# Side-chain chemistry of a nanobody interface with 1,4-dihydroxy-2-naphthoyl-CoA hydrolase

A site built largely from loops poses a mixed chemical problem: a binder must cover exposed nonpolar side chains without leaving nearby polar groups short of hydrogen-bond partners. The target here, 1,4-dihydroxy-2-naphthoyl-CoA hydrolase from Oscillatoriales, presents such a site to a 118-residue nanobody. All structures and binding effects described below are computed predictions rather than measurements.

Target sequence: MTDLGYIYKRTIRFQDTDAAGVVYFANILAICHEAYEASLNQAGINLKSFFVNPDFAIPIVHASVDFRFPLFCGDQILIELNSEIINENSFKIQYEIGLDNSNQLIAEAITKHICINPKTRQRQPLPSAIIHWLEKA

Starting nanobody: EVQLVESGGGLVQPGGSLTLSCAASGFIADFDSLAWYRQAPGKKRELVAGVSRDRNTLYMDSVKGRFTISRDNAKNSVYLQMNSLRAEDTAVYYCAAIRNAKGILIYWGQGTLVTVSS

In silico complex, binder last:
């Protein structure tokens, strides 16, 4: 597992919470996706061309969230991304979520990604820019 | 349905110690995590310490090394040992039980006041 060297800071907003005033687990995945996008952008990968690319697509094929403690509106969180290349076509991102005033995990998420040809939907090798992003951090 | 009752608060001098206790009417083994929160006058309620079902613990940085959370499933109780108390630890302390089932449910206690003063 490689530390991508990027810490995403985010304040929990009212819209992230449910009727009980706590962050709903699916919203954690959306916030983690914000962090994923920010990490790609920091590495110089153009998000517009990355998500709308005629030569490759890298969909998420698995996602999970483990809550240890609830998050409330106004909480300041830090998300640290760690990566693992699974094979030539796929990788995993682990999101470690902590409160800004603690160095310990409050939640964890995982996404697994595969590279495919958008036309054929067949698996294909990860682009070199993505491999460099995964290995550099 | 689940009731949490805190005890052990009081007045203590700086550098002193207190043990907070939280007794539950239901089985605490049924909860995904147990935690202590605090709220000082004019401030938002903040997480102080927590313990998961798997016994992983979390502490805010300002209390780490001074406070210890523990749980006793047989006694349906959770404890907060507070050492080296400081004036900034003055707050109402709340016990919380968290269940992650069909959504996140939080059961709160009524709170116990801790005052750290000369």
């Amino acid at each position: 597992m490689t530390d991508l060297g990027y810490i995403y800071k985010r304040t929990i907003r009212f819209q992230d919470t449910d009727a009980a005033g706590v962050v709903y687990f699916a919203n954690i995945l959306a916030i983690c996706h914000e962090a994923y996008e920010a990490s790609l952008n920091q590495a110089g990968i153009n998000l517009k061309s990355f998500f709308v690319n005629p030569d490759f697509a890298i969909p998420i094929v698995h996602a999970s969230v483990d809550f240890r403690f609830p998050l409330f509106c106004g909480d300041q969180i830090l998300i640290e991304l760690n990566s693992e290349i699974i094979n030539e076509n796929s990788f995993k991102i682990q999101y470690e979520i902590g409160l800004d005033n603690s160095n310990q995990l409050i939640a964890e998420a995982i996404t697994k990604h595969i590279c495919i040809n958008p036309k054929t939907r067949q698996r294909q090798p990860l682009p070199s820019a993505i491999i460099h992003w995964l290995e550099k951090a | 349905e689940v009731q949490l009752v805190e005890s052990g608060g009081g007045l203590v001098q700086p550098g002193g110690s207190l043990t907070l206790s939280c007794a539950a009417s239901g089985f605490i083994a049924d909860f995904d995590s147990l935690a202590w929160y605090r709220q000082a006058p004019g401030k938002k309620r903040e997480l102080v310490a927590g313990v998961s079902r798997d016994r992983n613990t979390l502490y805010m940085d300002s209390v780490k090394g001074r406070f210890t959370i523990s749980r006793d499933n047989a006694k349906n109780s959770v404890y907060l040992q507070m050492n080296s108390l400081r004036a900034e630890d003055t707050a109402v302390y709340y016990c919380a039980a968290i269940r992650n089932a069909k959504g996140i449910l939080i059961y709160w206690g009524q709170g116990t006041l801790v005052t750290v003063s000369s």

Numbering runs sequentially along each chain, without an antibody scheme. The site includes an aromatic-rich target segment from F67 to F72 and a polar target loop from N101 to Q104. Every mutation is in the binder, and each mutant is made from and compared with the baseline, the best design up to that point.

## 1. T57P

With T57P in place, the binder is predicted to outbind the starting design by a wide margin. This CDR2 position makes a backbone hydrogen bond to target Q104 as either threonine or proline, so its own contacts do not explain the gain. Elsewhere, binder K44 gains a hydrogen bond to the backbone of target G74, and binder R55 settles against target R68 despite their like charges. A change in local backbone preference may let the binder seat differently. This mutant becomes the baseline.

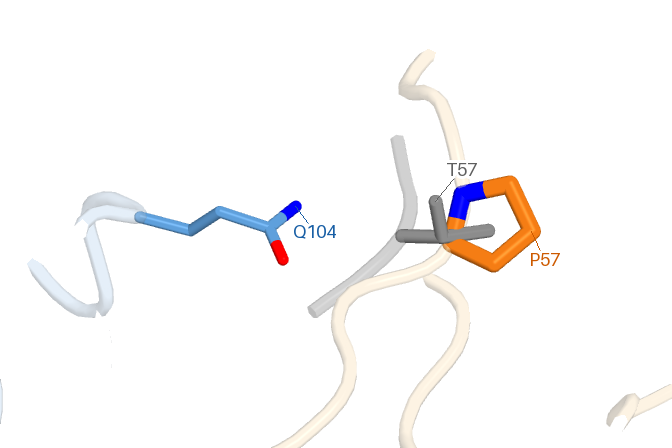
T57P beside target Q104, with the old side chain in gray, the new one in orange and the target in blue. The close-ups each come from a single predicted structure, whose polar contacts are dashed; the discussion ignores those that don't recur across predictions.

## 2. I106V

The expected effect of I106V is that binding gets neither stronger nor weaker. In CDR3, binder I106 rests against target P70 and F72. Valine, one carbon shorter, keeps P70 but no longer reaches F72, suggesting that nonpolar contact with the proline is enough here. The baseline is unchanged.

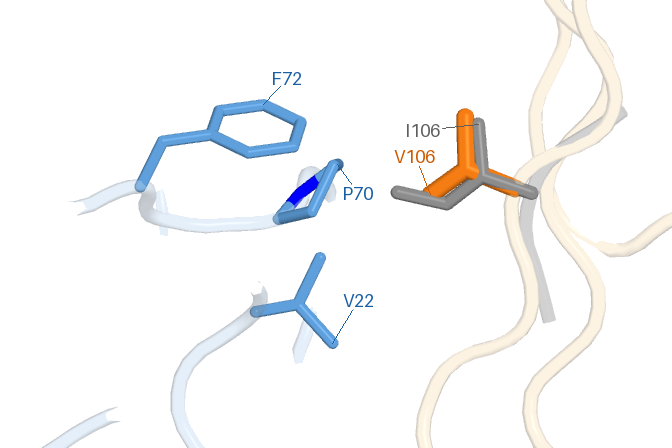
I106V with target V22, P70 and F72.

## 3. I106Q

Versus the baseline, the I106Q mutant is modelled as the weaker binder. Glutamine keeps the contact with target F72 and gives up target P70, the reverse of valine. P70 therefore seems the more important partner, and a polar amide may also be costly to desolvate on this nonpolar patch. Isoleucine stays.

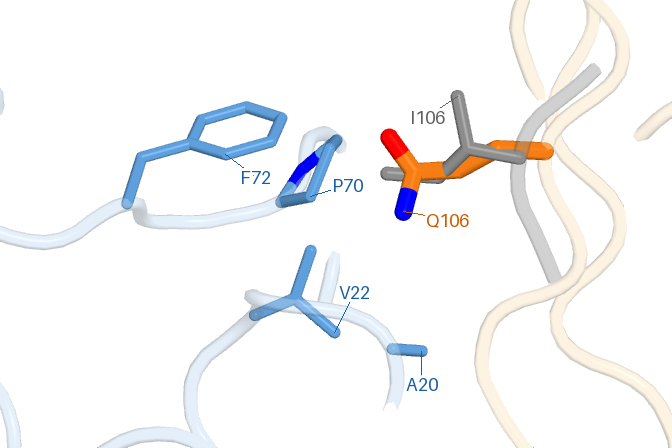
I106Q with target A20, V22, P70 and F72.

## 4. I98W/I104F

With I98W/I104F installed in CDR3, the nanobody is predicted to be a roughly equivalent binder. Binder I98 touches only target P70, whereas tryptophan also reaches R68 and F69. At binder position 104, phenylalanine keeps target F67 and trades P70 for V22. Meanwhile, binder A35 loses contact with target F69, and binder K44 loses its hydrogen bond to target G74. Gains and losses may cancel, and neither mutation is carried forward.

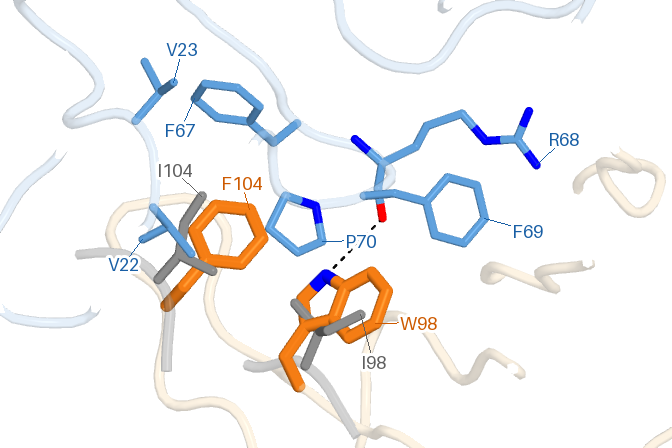
I98W/I104F with target V22, V23 and F67 through P70.

## 5. R55T/I106T

For the R55T/I106T mutant, computed affinity falls relative to the baseline. In CDR2, binder T55 still lies against target R68, without the like-charge pairing that arginine brings. Binder T106, however, loses target F72 and only grazes P70. Poorer nonpolar coverage of P70 would agree with I106Q, but the effects of the two mutations cannot be separated. Both are dropped.

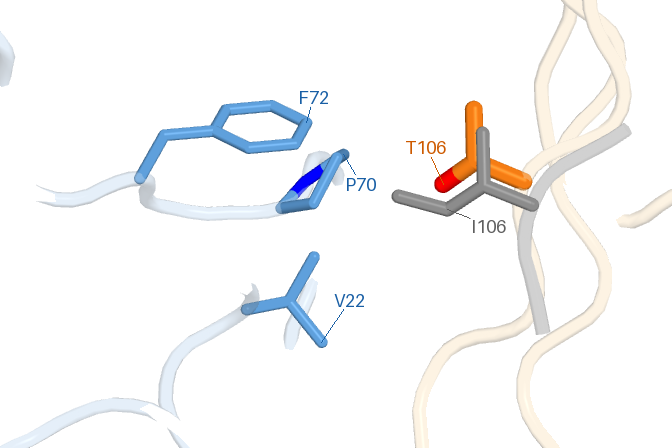
I106T with target V22, P70 and F72.

## 6. N100F/L105D

With N100F/L105D in place, the modelled binder appears to outbind the baseline. In CDR3, binder N100 scarcely reaches target F67, while phenylalanine lies against F67, R68 and F69. Binder position 105 has no lasting target contact as leucine or aspartate, and binder I104 shifts from target P70 to V22. The new aromatic packing is the most plausible cause, although this pair does not isolate it. Both mutations enter the baseline.

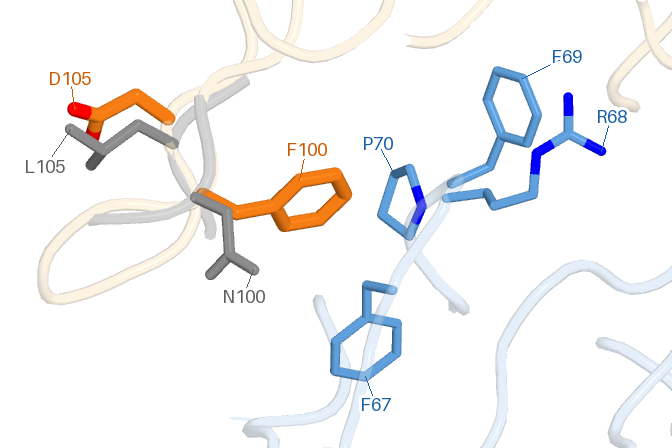
N100F/L105D with target F67, R68, F69 and P70.

## 7. G50W/L58I

The predicted effect of G50W/L58I is that binding gets much weaker. In the baseline CDR2, G50 just brushes target F69, and L58 rests on target F69 and Q104. The mutant cannot be placed reliably on the target, so its contacts are unknown. Tryptophan may simply not fit where glycine sits, though a β-branched residue at position 58 could also contribute. Neither mutation is kept.

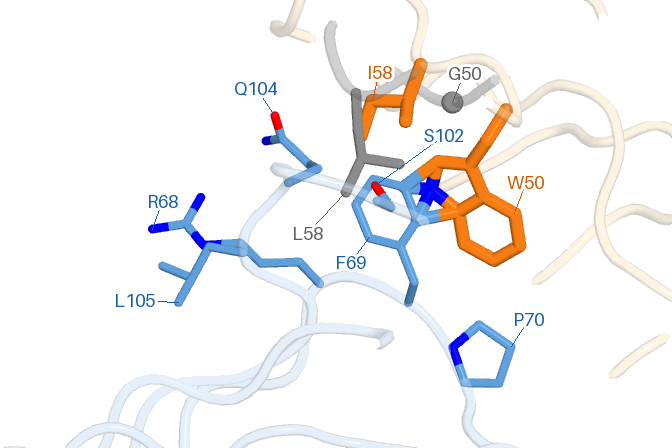
G50W/L58I with target residues including R68, F69, S102 and Q104.

## 8. F100Y

Versus the baseline, the F100Y mutant is expected to be the weaker binder. Tyrosine keeps the contact with target F67 and forms a hydrogen bond to the backbone of target F69, but loses phenylalanine's packing against R68 and F69. Satisfying the hydroxyl may draw the ring out of position, at a cost that the hydrogen bond does not repay. Binder F100 is retained.

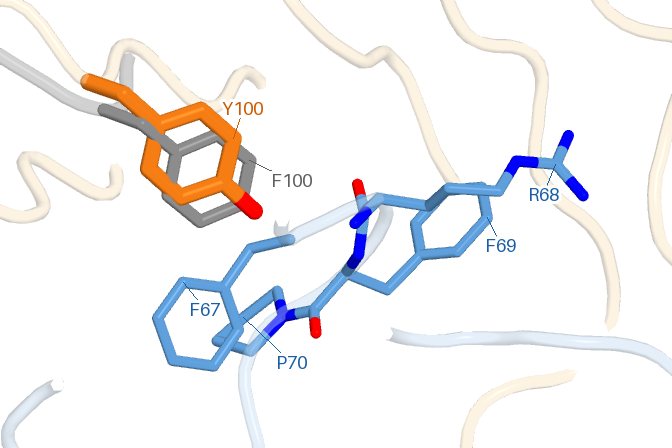
F100Y with target F67, R68, F69 and P70.

## 9. L58Y

With L58Y installed, the nanobody is predicted to be a superior binder. Tyrosine preserves leucine's contacts with target F69 and Q104 and extends to target S102. An aromatic ring with a polar tip plausibly suits this boundary between a phenylalanine and a polar loop. L58Y joins the baseline.

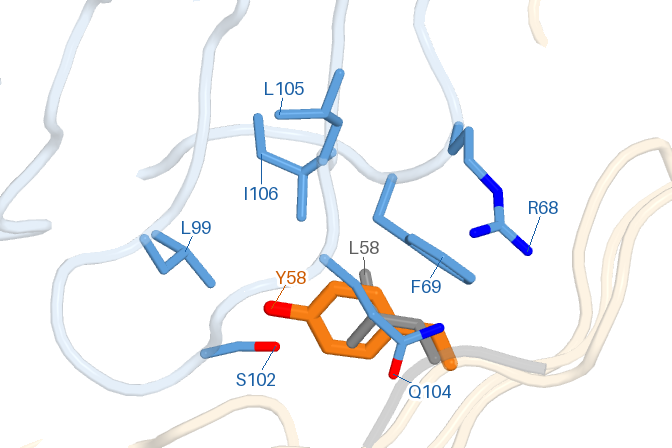
L58Y with target residues including F69, S102 and Q104.

## 10. V51F/P57Y

For the V51F/P57Y mutant, predicted affinity drops below that of the baseline. In CDR2, position 51 remains in marginal contact with target F69, and position 57 keeps its backbone hydrogen bond to target Q104. Binder N56 gains packing against target R68, and binder Y58 gains a hydrogen bond to target N101. However, R68 loses its hydrogen bond with binder S52 and its contact with binder R55. The loop seems to rearrange unfavorably, through either mutation or both, and the baseline stands.

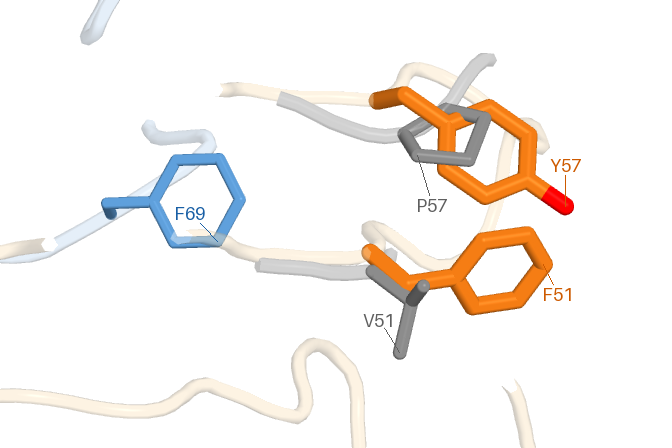
V51F/P57Y with target F69.

## 11. Y58K

With Y58K in place, the binder is computed to fall far short of the baseline. Lysine touches target Q104 and makes a backbone hydrogen bond to it, but gives up the ring's contacts with target F69 and S102. Hydrogen bonds from binder S52 and N56 to target R68 also disappear, as does that from binder Y59 to target S102. A flexible, charged chain probably covers F69 less well than leucine or tyrosine, loosening the surrounding loop. Tyrosine stays.

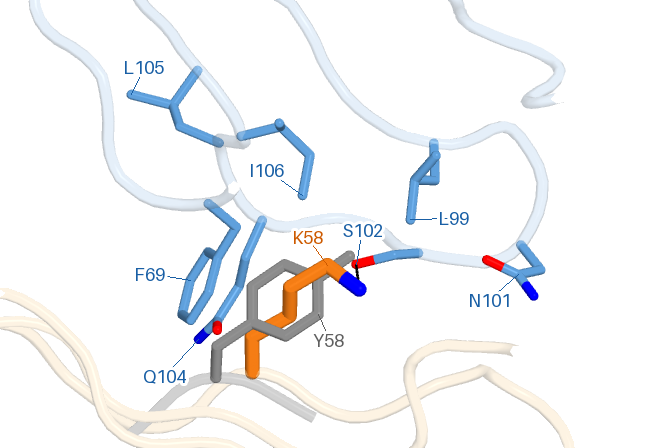
Y58K with target residues including F69, N101, S102 and Q104.

## 12. P57T/A101L

The modelled effect of P57T/A101L is that binding gets weaker. Binder position 101, in CDR3, makes no persistent target contact before or after, and binder T57 keeps the backbone hydrogen bond to target Q104. As with V51F/P57Y, target R68 loses its contacts with binder S52 and R55 while gaining packing from binder N56. Given the first mutant, the return to threonine is the likelier cause, though A101L may contribute. Both are discarded.

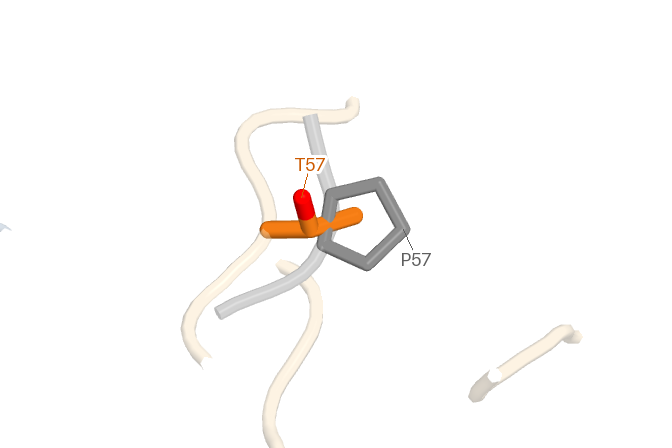
P57T, with no target residue close enough to be drawn.

## 13. S33I

Versus the baseline, the S33I mutant is predicted to be by far the weaker binder. In CDR1, S33 hydrogen-bonds to the backbone of target R68 and touches target F69. Isoleucine keeps the F69 contact but has no hydroxyl to make that bond. Binder A35 also loses target F69, and binder S52 loses its hydrogen bond to target R68, whose charge is no longer close to that of binder R55. The added bulk probably wedges the surfaces apart and leaves a backbone group unsatisfied. Serine is retained.

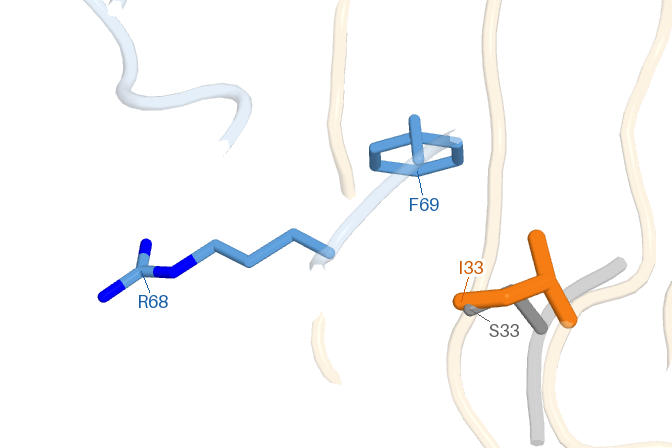
S33I with target R68 and F69.

## 14. P57N

With P57N installed, the nanobody is expected to bind about as well as the baseline. The backbone hydrogen bond to target Q104 persists, and no other contact changes. Proline's ring thus appears dispensable. Proline and asparagine are both common in turns and may accommodate a local conformation that suits threonine less well. The baseline keeps proline.

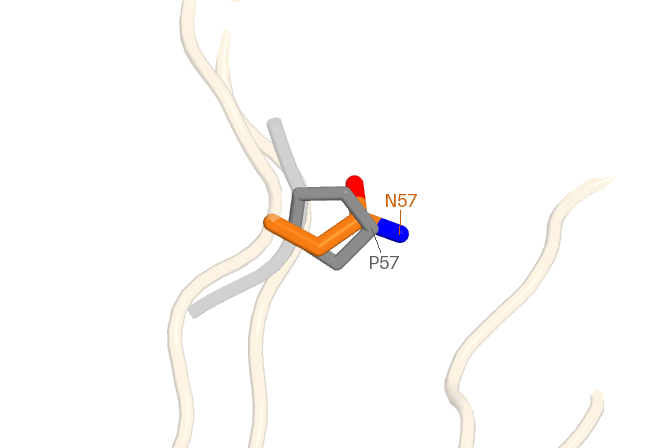
P57N, with no target residue near enough to appear.

## 15. F100V

For the F100V mutant, computed affinity declines relative to the baseline. Binder F100 now contacts target F25 as well as F67, R68 and F69, whereas valine makes no sustained contact with the target. The hydrogen bond from binder S52 to target R68 is also lost. Because binder D105 is present in both designs, the comparison supports a role for the phenyl ring itself, with valine apparently too short to substitute. Phenylalanine stays.

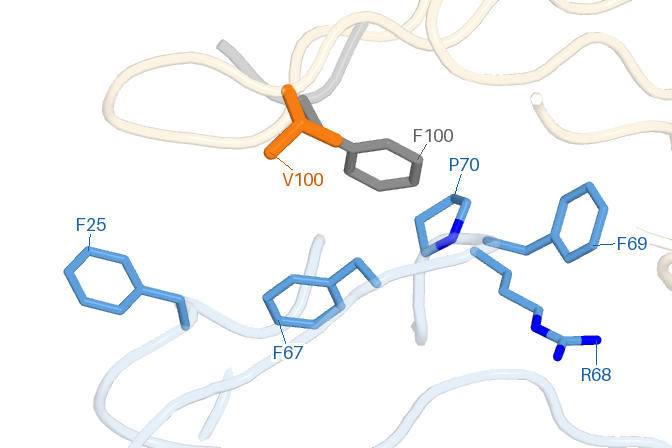
F100V with target F25, F67, R68, F69 and P70.

## The resulting design and its interface

The best design overall is mutant 9, which carries T57P/L58Y/N100F/L105D. It is predicted to bind far better than the starting nanobody, and its interface is modelled with confidence.

Final nanobody: EVQLVESGGGLVQPGGSLTLSCAASGFIADFDSLAWYRQAPGKKRELVAGVSRDRNPYYMDSVKGRFTISRDNAKNSVYLQMNSLRAEDTAVYYCAAIRFAKGIDIYWGQGTLVTVSS

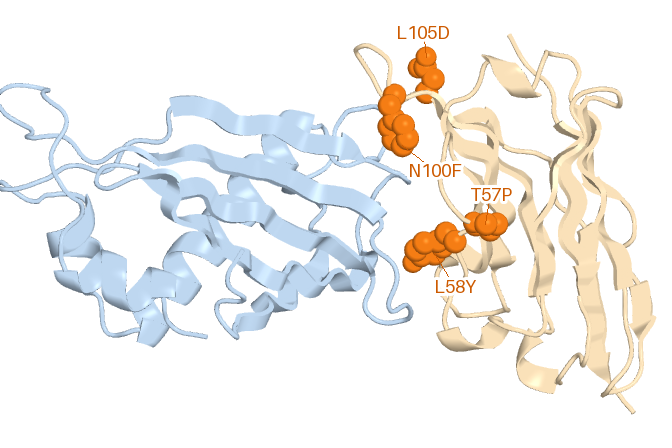
The whole final complex, with the target in pale blue, the binder in pale orange and side chains that differ from the start as orange spheres.

The predictions favor a binder that surrounds target F67 to F72 with well-fitted nonpolar groups. Binder position 100 does best with phenylalanine, which has the reach that valine lacks and no hydroxyl to satisfy. Binder position 58 does best with tyrosine, spanning target F69 and the polar loop, and binder position 106 accepts isoleucine or valine against target P70. In the binder framework, Y37 and W108 cover target F72, and L47 meets target F69 and L99, although these positions are not varied here.

The favored polar contacts rely heavily on backbone groups. A small hydroxyl-bearing residue at binder position 33 engages the backbone of target R68, while the backbone of binder residues 57, 59 and 61 holds the target loop from N101 to Q104. Proline or asparagine suits position 57.

The predictions disfavor a bulky nonpolar residue at binder position 33, lysine at 58, threonine at 57 and polar side chains at 106. Large aromatics at binder positions 50, 51 and 57 are also suspect, though seen only in paired mutations, and enlarging 98 and 104 together brings no expected gain. Added bulk is favored where it reaches new target surface while preserving the existing contacts around target R68 and F69.